Substitutions in a minibinder against a nucleoside 2-deoxyribosyltransferase-like protein

A tryptophan, approached by both helices of the starting minibinder, was the most distinctive residue of the site on the target, a nucleoside 2-deoxyribosyltransferase-like protein from Actinomycetes. All structures were computed, and every effect came from comparing predicted interfaces rather than from measurement.

Target sequence: MHAYYCAKCKNEQTDPTDALKFAASIGLELWLPKDEVTFDFPRGAQQCQTAIDKAECVICQPPIGNDCSWELGYAIGIGKPVYVIGTLAEQDWMTKLGVTHVDPVSLTAEKS

Starting binder: EEEDEEEERELRRMFLEMMREIEENLGGPAKNDALFFLLTFYFTRLERIRARRRRRRRRRRRQ

Predicted structure:
């Protein structure tokens, strides 16, 4: 069972540390597109869509771009739970559709 | 069926309200990303409603 990692990864994968901690806290493995996608566009996008279909939830790590925008729209559209680590800042209006915010401070407040 | 039709009308109202908010509050690349998100959500949800409606019609006809 997995959570889909929705984050900007065009040139370099956004640091997944907070998303990994949160996924572990709810008993899920994190599905990372950069590690899992094996085909070029458009088959690679189909791999991502299939992963969202199978995921228990989507975990979004801002900042987001165009690819993350469709992934979030798709996930919410099919009724998949969506968690956002922090806020979407100027794009916070997306949260009107029922995302859950995860406070990144609570993920780092645990003692080492 | 009547609940499904109302669900579509409420989805349309939500879509139009969010379109207005995007137009009023965003510009440039952020606006384009927001529109892509909203359109993807809208059409995905609409198809989910319509697919459910088609399944219900098939069950009723088999009875």
């Amino acid at each position: 069972m997995h959570a889909y990692y929705c984050a900007k990864c065009k040139n370099e994968q956004t640091d997944p540390t907070d998303a990994l901690k949160f996924a572990a806290s709810i008993g899920l493995e994190l599905w990372l597109p950069k590690d899992e996608v094996t085909f070029d566009f458009p088959r690679g996008a189909q791999q991502c869509q299939t992963a969202i279909d199978k995921a228990e939830c989507v975990i979004c790590q801002p900042p987001i771009g165009n690819d993350c925008s469709w992934e979030l729209g798709y996930a919410i559209g099919i009724g998949k739970p969506v968690y956002v680590i922090g806020t979407l800042a100027e794009q916070d209006w997306m949260t009107k559709l029922g995302v859950t915010h995860v406070d990144p401070v609570s993920l780092t407040a645990e003692k080492s | 069926e009547e609940e499904d039709e109302e669900e579509e009308r409420e989805l349309r109202r939500m879509f139009l309200e969010m379109m207005r908010e995007i137009e009023e509050n965003l510009g440039g690349p952020a606006k384009n990303d927001a529109l892509f998100f909203l359109l993807t959500f809208y059409f995905t949800r609409l198809e989910r409603i319509r697919a459910r409606r088609r399944r219900r019609r098939r069950r009723r006809r088999r009875q």

The binder had 63 residues, so every residue numbered 64 or higher belongs to the target. The tryptophan, Trp93, shared a helical patch with Met94, Lys96 and Leu97, which the binder's first helix met. The second helix ran along the target helix spanning Asn66 to Ile78, where Gly73 and Gly77 left backbone exposed between bulky side chains. Each variant was made from, and compared with, the working design, meaning the best sequence up to that point.

(1) Binder Thr44, which rested against target Tyr74, Gly77 and Ile78 from the second helix, was changed to Met. The substitution was predicted to be deleterious and was discarded. Methionine reached the same residues, so the contacts did not explain the result, although a long, flexible chain may fit this spot less well than a compact one.

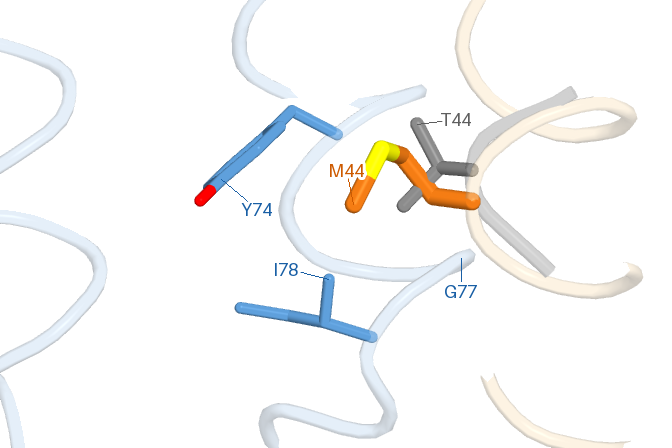
Thr44 to Met, with the old side chain in gray, the new one in orange, and target Tyr74, Gly77 and Ile78 in blue. The close-ups each come from a single predicted structure, whose polar contacts are dashed; the description keeps to bonds found in a majority of the models.

(2) Met14 to Gly, Glu21 to Arg and Leu26 to Met were combined. In the first helix, Met14 had leaned on target Leu97 and Glu21 had formed a salt bridge with Lys96, while Leu26 in the loop had grazed Glu90 and Trp93. The predicted effect was strongly deleterious, and the binder could not be placed reliably. Arginine may have repelled Lys96 and glycine may have loosened the helix, but these effects were not separated.

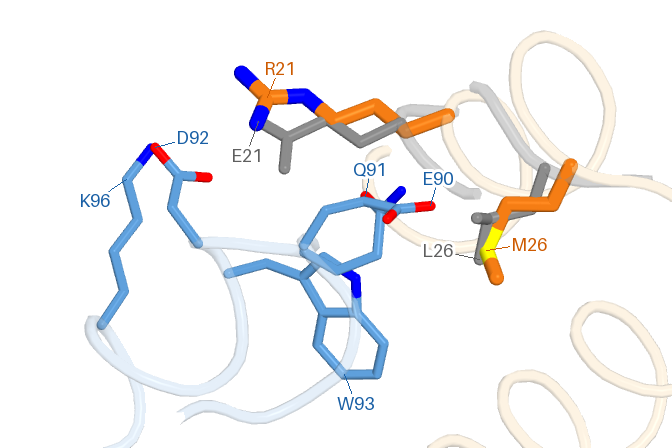
Glu21 to Arg and Leu26 to Met, near target Glu90, Trp93 and Lys96.

(3) Ala34 to Lys replaced a small second-helix residue lying against target Trp93. This was predicted to be deleterious. Lysine still touched the ring, but binder Met18 lost its contact with Leu97. A long, charged side chain in this close space probably disturbed the neighboring packing.

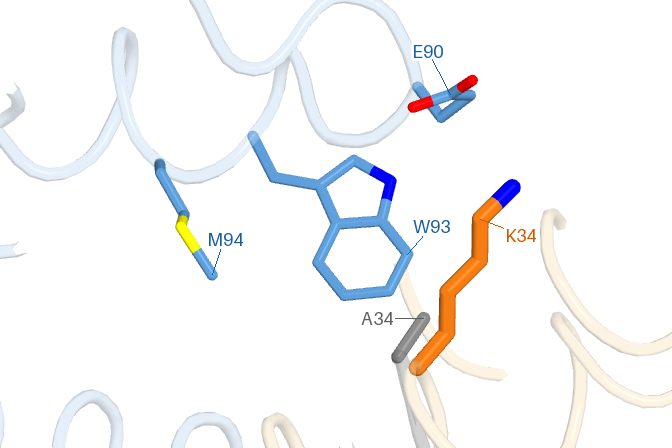
Ala34 to Lys, with target Glu90, Trp93 and Met94.

(4) The second helix received Asp33 to Asn, Phe37 to Met and Thr40 to Val. Asp33 had hydrogen-bonded to target Asn66, Phe37 had covered Ser69, Leu72, Gly73, Ile76, Trp93, Met94 and Leu97, and Thr40 had met Trp70, Gly73 and Tyr74. Predicted to be beneficial, this variant became the working design. Asn33 lay against Ile64 and hydrogen-bonded to its backbone and to Glu90. Met37 kept Ser69, Leu72, Trp93 and Met94, and Val40 kept the threonine's partners. Elsewhere, binder Ala30 reached Glu90, Leu38 reached Trp93, and Arg48 bonded to the Gly77 backbone. An amide can donate hydrogen bonds that aspartate cannot, methionine can bend to fit a pocket, and valine suits aromatic neighbors, so any of the three may have contributed.

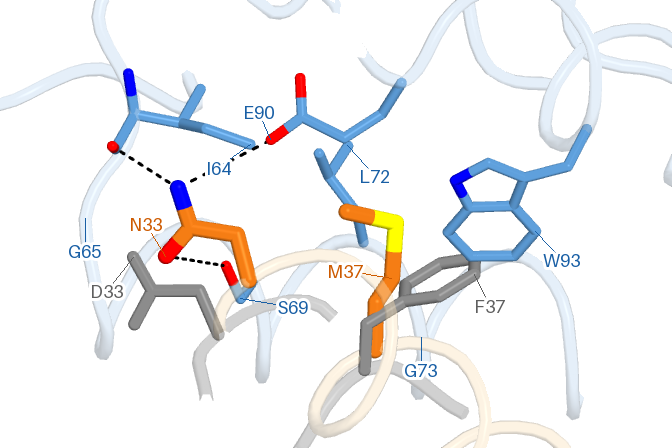
Phe37 to Met and Asp33 to Asn, among target Ile64, Ser69, Leu72, Glu90 and Trp93.

(5) Asn33 to Leu, Val40 to Arg and Phe41 to Tyr were made together. Asn33 had bonded to target Ile64 and Glu90, Val40 had sat against Trp70, Gly73 and Tyr74, and Phe41 had covered Gly73, Ile76, Gly77 and Leu97. The combination was predicted to be strongly deleterious, and no dependable arrangement of the complex emerged. Possible causes were the loss of the amide and the cost of burying a charge or a hydroxyl against a largely nonpolar surface.

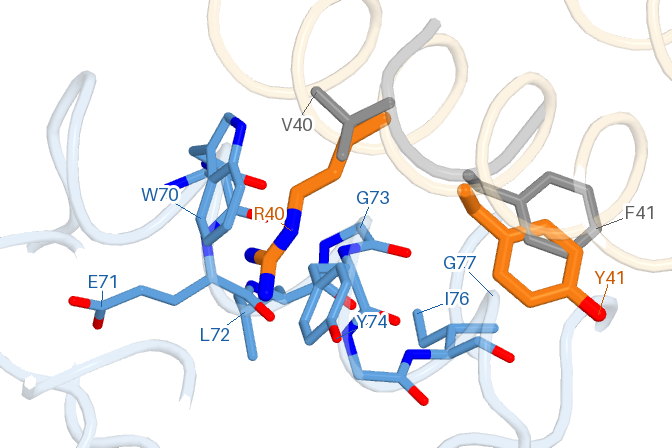
Phe41 to Tyr and Val40 to Arg, overlaid on the working design's pose beside target Trp70, Gly73, Tyr74 and Gly77.

(6) Pro29 to Glu altered the start of the second helix, where proline had made no lasting target contact. The change was predicted to be neutral and was not carried forward. Glutamate also stayed clear of the target. Binder Ala30 and Asn33 lost their Glu90 contacts, and Asn33 its packing against Ile64, which suggested that these could lapse without a clear penalty.

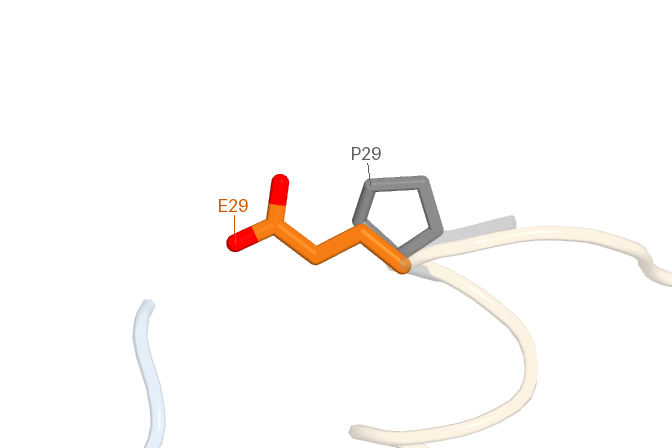
Pro29 to Glu, with no target residue near enough to be drawn.

(7) This variant carried Met18 to Thr, Asn33 to Tyr and Met37 to Trp. Met18 had touched target Lys96 and Leu97, Asn33 had bonded to Ile64 and Glu90, and Met37 had nestled among Ser69, Leu72, Trp93 and Met94. A strongly deleterious effect was predicted. Thr18 touched Trp93 instead, Tyr33 moved to Gly65 and Asn66, and Trp37 exchanged Leu72 for Gly73 and Ile76, while binder Leu38 left Trp93. The two large rings may have kept the helix from seating closely, although the shorter residue at position 18 could also have mattered.

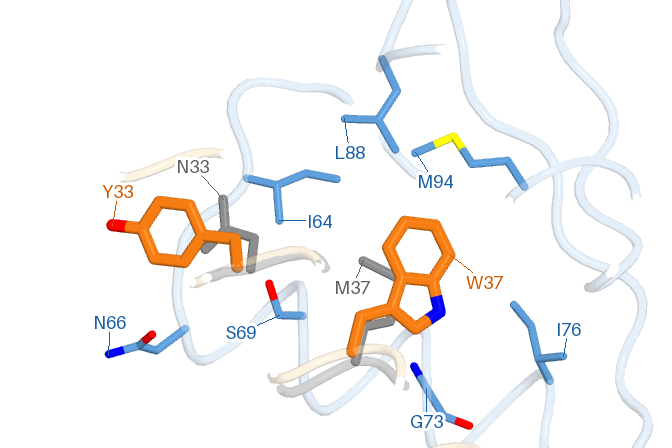
Met37 to Trp and Asn33 to Tyr, with target Ile64, Asn66, Ser69, Gly73, Ile76 and Met94.

(8) Phe41 to His, Arg45 to Ser and Arg48 to Gln changed successive turns of the second helix. Phe41 had covered target Gly73, Ile76, Gly77 and Leu97. Arg45 had hydrogen-bonded to the backbone of Ile76 and Gly77, and Arg48 to that of Gly77 and Ile78. The variant was predicted to be strongly deleterious, with its position on the target left uncertain. Arginines suit the free carbonyls at the end of a helix, and removing both while making position 41 more polar plausibly cost the binder an anchor.

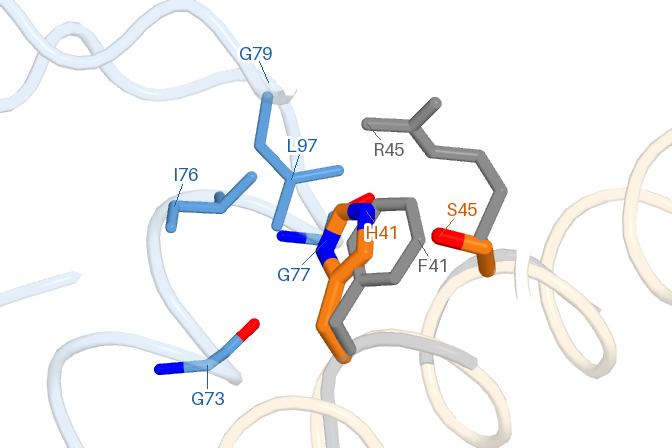
Phe41 to His and Arg45 to Ser, overlaid on the working design's pose beside target Gly73, Ile76, Gly77 and Leu97.

(9) Met18 to Val accompanied Val40 to Thr and Thr44 to Ala. Met18 had contacted target Lys96 and Leu97, Val40 had met Trp70, Gly73 and Tyr74, and Thr44 had met Tyr74, Gly77 and Ile78. Together the substitutions were predicted to be deleterious. Val18 traded Leu97 for Trp93, Thr40 kept the same neighbors, and Ala44 fell short of Ile78. Binder Asn33 also parted from Ile64, and Ala30 from Glu90. Thinner nonpolar packing across these positions was a likely cause.

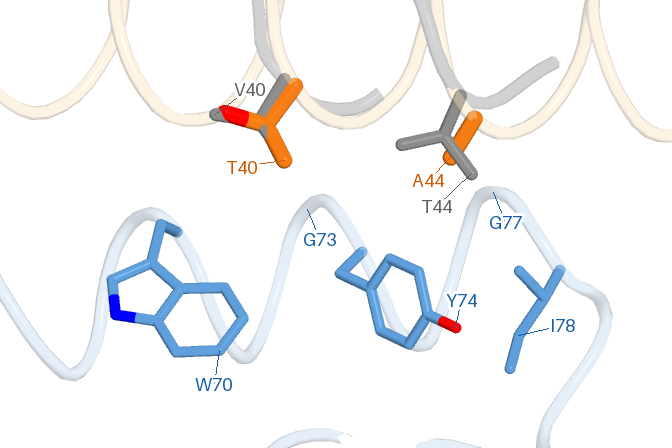
Val40 to Thr and Thr44 to Ala, along target Trp70, Gly73, Tyr74, Gly77 and Ile78.

(10) Asn33 to Ser, Met37 to Leu and Arg48 to Tyr were introduced. Asn33 had bonded to target Ile64 and Glu90, Met37 had filled the pocket beside Trp93, and Arg48 had bonded to the Gly77 and Ile78 backbone. The predicted result was deleterious. Leu37 retained the pocket contacts and added Gly73, but Ser33 only brushed Asn66 and Ser69, and Tyr48 scarcely reached Gly77. Binder Ala30, Phe36 and Leu38 lost Glu90, Asn66 and Trp93, respectively. The missing hydrogen bonds offered a readier explanation than the leucine, though neither was isolated.

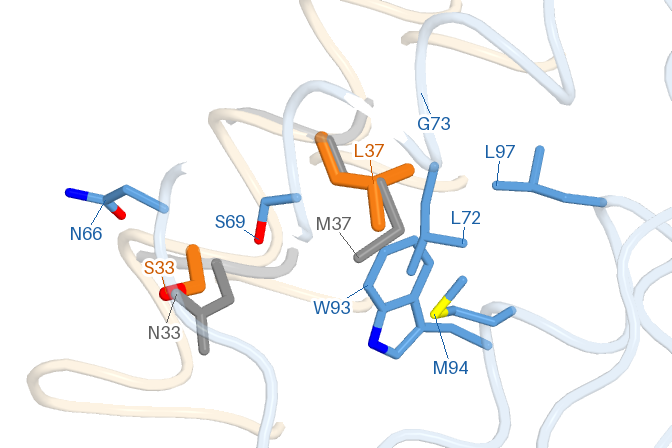
Met37 to Leu and Asn33 to Ser, with target Asn66, Ser69, Leu72, Trp93 and Met94.

(11) Asn33 to Leu was joined by Val40 to Tyr and Arg48 to Phe. The old polar residues had bonded to target Ile64 and Glu90 (Asn33) and to Gly77 and Ile78 (Arg48), while Val40 had lain against Trp70, Gly73 and Tyr74. This set was predicted to be strongly deleterious. Leu33 shifted to Gly65 and Asn66, Tyr40 lacked the Tyr74 contact, and Phe48 found no stable partner. Binder Phe36 left Asn66 and Trp70, although Ala30 gained a backbone hydrogen bond to Gln91. Crowding by the tyrosine may have compounded the loss of polar contacts.

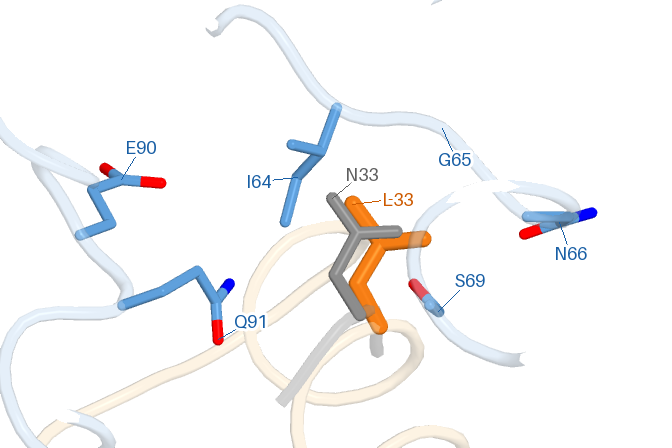
Asn33 to Leu, near target Ile64, Gly65, Asn66, Glu90 and Gln91.

(12) Met14 to Leu changed a first-helix residue that had no persistent target contact in the working design. The substitution was predicted to be beneficial and was carried forward. Leu14 only grazed target Leu97, and binder Arg48 lost its bond to the Gly77 backbone, so the contacts did not account for the gain. Leucine, being less flexible, may have steadied the binder's own helices.

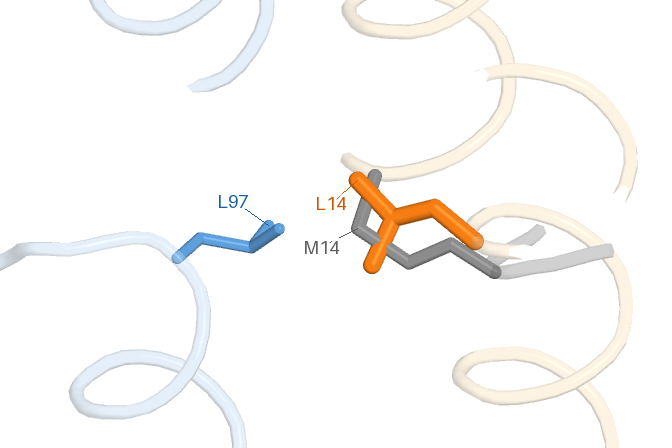
Met14 to Leu, beside target Leu97.

(13) Ala30 to Ile enlarged a residue early in the second helix that had rested on target Glu90. A deleterious effect was predicted. Ile30 made only a glancing contact with Gln91, and binder Asn33 lost its hydrogen bond to Glu90. The branched side chain was probably too bulky for a close approach here.

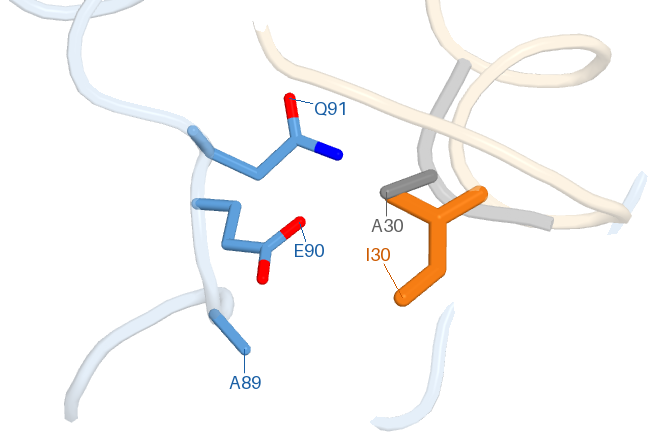
Ala30 to Ile, with target Ala89, Glu90 and Gln91.

(14) Arg13 to Glu, Thr44 to Ala and Arg60 to Gly were combined. Neither arginine had engaged the target consistently, whereas Thr44 had touched Tyr74 and Gly77. The variant was predicted to be deleterious. Ala44 kept both partners and the other two positions remained unengaged, leaving no explanation in the contacts. Alanine may have filled the space less fully, or the other changes may have affected the binder's helices.

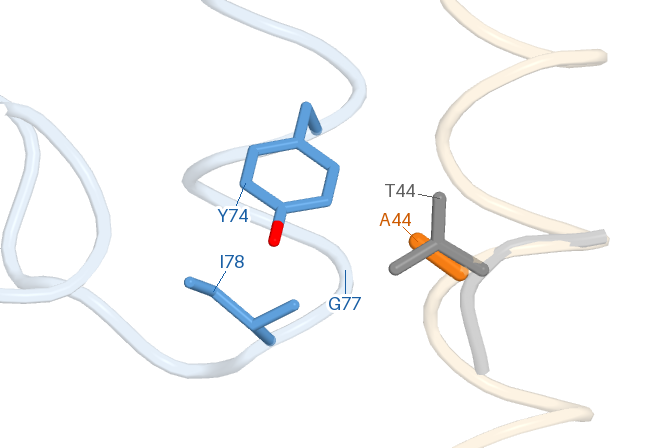
Thr44 to Ala, against target Tyr74, Gly77 and Ile78.

(15) Leu26 to Glu altered the loop residue that by now lay against target Glu90 and Trp93. It was predicted to be deleterious. Glu26 stayed beside Glu90 but lost Trp93, and binder Asn33 lost its bonds to Ile64 and Glu90. A new salt bridge from binder Glu17 to Lys96 did not compensate. The carboxylate probably repelled Glu90 while leaving the tryptophan less covered.

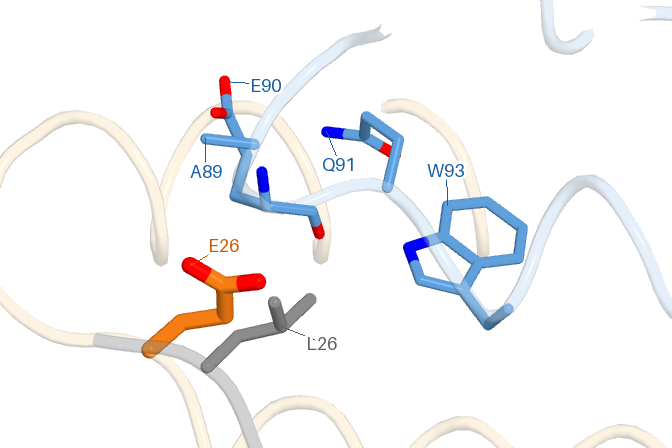
Leu26 to Glu, near target Ala89, Glu90, Gln91 and Trp93.

(16) Asn33 to Leu, Phe36 to Met and Arg45 to Gln were made together. Asn33 had bonded to target Ile64, Ser69 and Glu90, Phe36 had covered Asn66, Ser69 and Trp70, and Arg45 had bonded to the Ile76 and Gly77 backbone. Their joint effect was predicted to be deleterious. Leu33 touched Ile64, Gly65 and Asn66 without hydrogen bonds, Met36 lost Asn66, and Gln45 bonded only to Gly77. Binder Met37 gained Ile64 and Gln91, and Ala30 formed a backbone bond with Gln91, but these additions apparently could not replace what was lost.

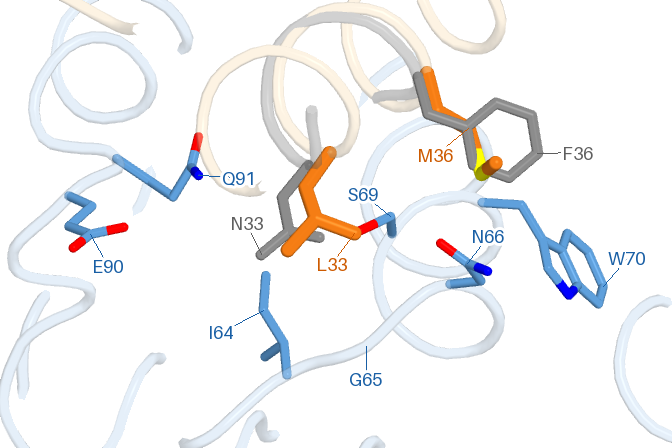
Asn33 to Leu and Phe36 to Met, with target Ile64, Gly65, Asn66, Ser69 and Trp70.

(17) Glu21 to Val replaced the first-helix residue that had lain along target Lys96 and formed a salt bridge with it. This substitution was predicted to be deleterious. Valine merely skimmed Trp93, and binder Asn33 lost its bond to Glu90. Loss of the charge pair was the likeliest cause, consistent with the variant that carried arginine here.

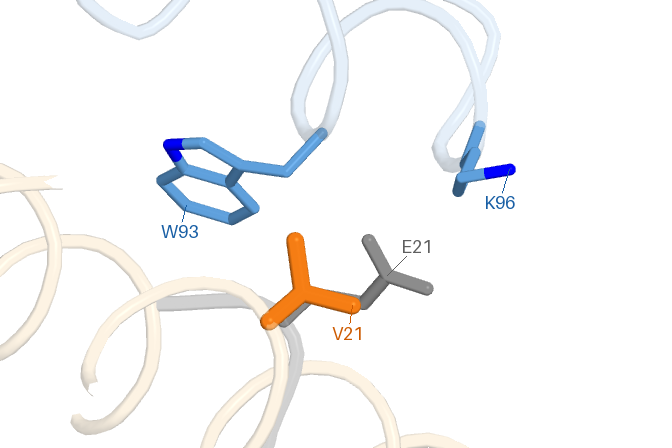
Glu21 to Val, with target Trp93 and Lys96.

The best design overall was variant 12, which carried Met14 to Leu, Asp33 to Asn, Phe37 to Met and Thr40 to Val. Relative to the starting binder, these were together predicted to be strongly beneficial, and the interface was modelled with confidence.

Final binder: EEEDEEEERELRRLFLEMMREIEENLGGPAKNNALFMLLVFYFTRLERIRARRRRRRRRRRRQ

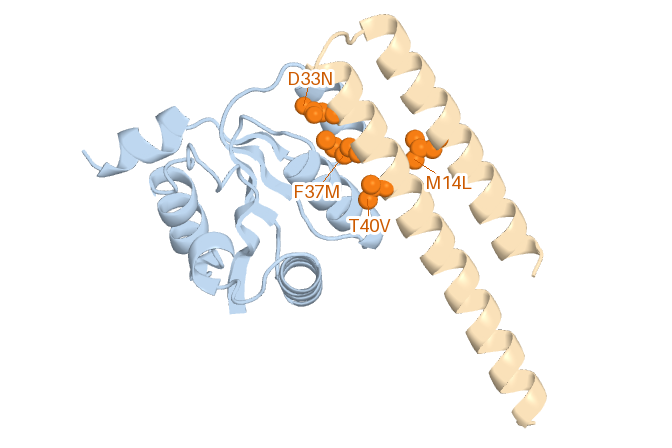
The final complex, with the target in pale blue, the binder in pale orange, and side chains that differ from the start as orange spheres.

The predictions favored a binder that enclosed target Trp93 in nonpolar side chains: Met18, Ile22, Leu26, Ala34, Met37 and Leu38. Along the target's glycine-bearing helix, they favored phenylalanines at 36 and 41, with compact Val40 and Thr44 beside Tyr74. Polar groups bordered this core, with an amide at 33 for the Ile64 backbone, Ser69 and Glu90, an acid at 21 for Lys96, and arginines at 45 and 48 by the end of the target helix. Leucine was preferred to methionine at 14, despite little contact.

Single substitutions argued against charge at binder positions 26 and 34, added bulk at 30 and 44, and removal of the acid at 21. Less directly, combined substitutions argued against large rings at 33 and 40, tryptophan at 37, charge at 40, more polar rings at 41, and replacement of Asn33 or the two interface arginines.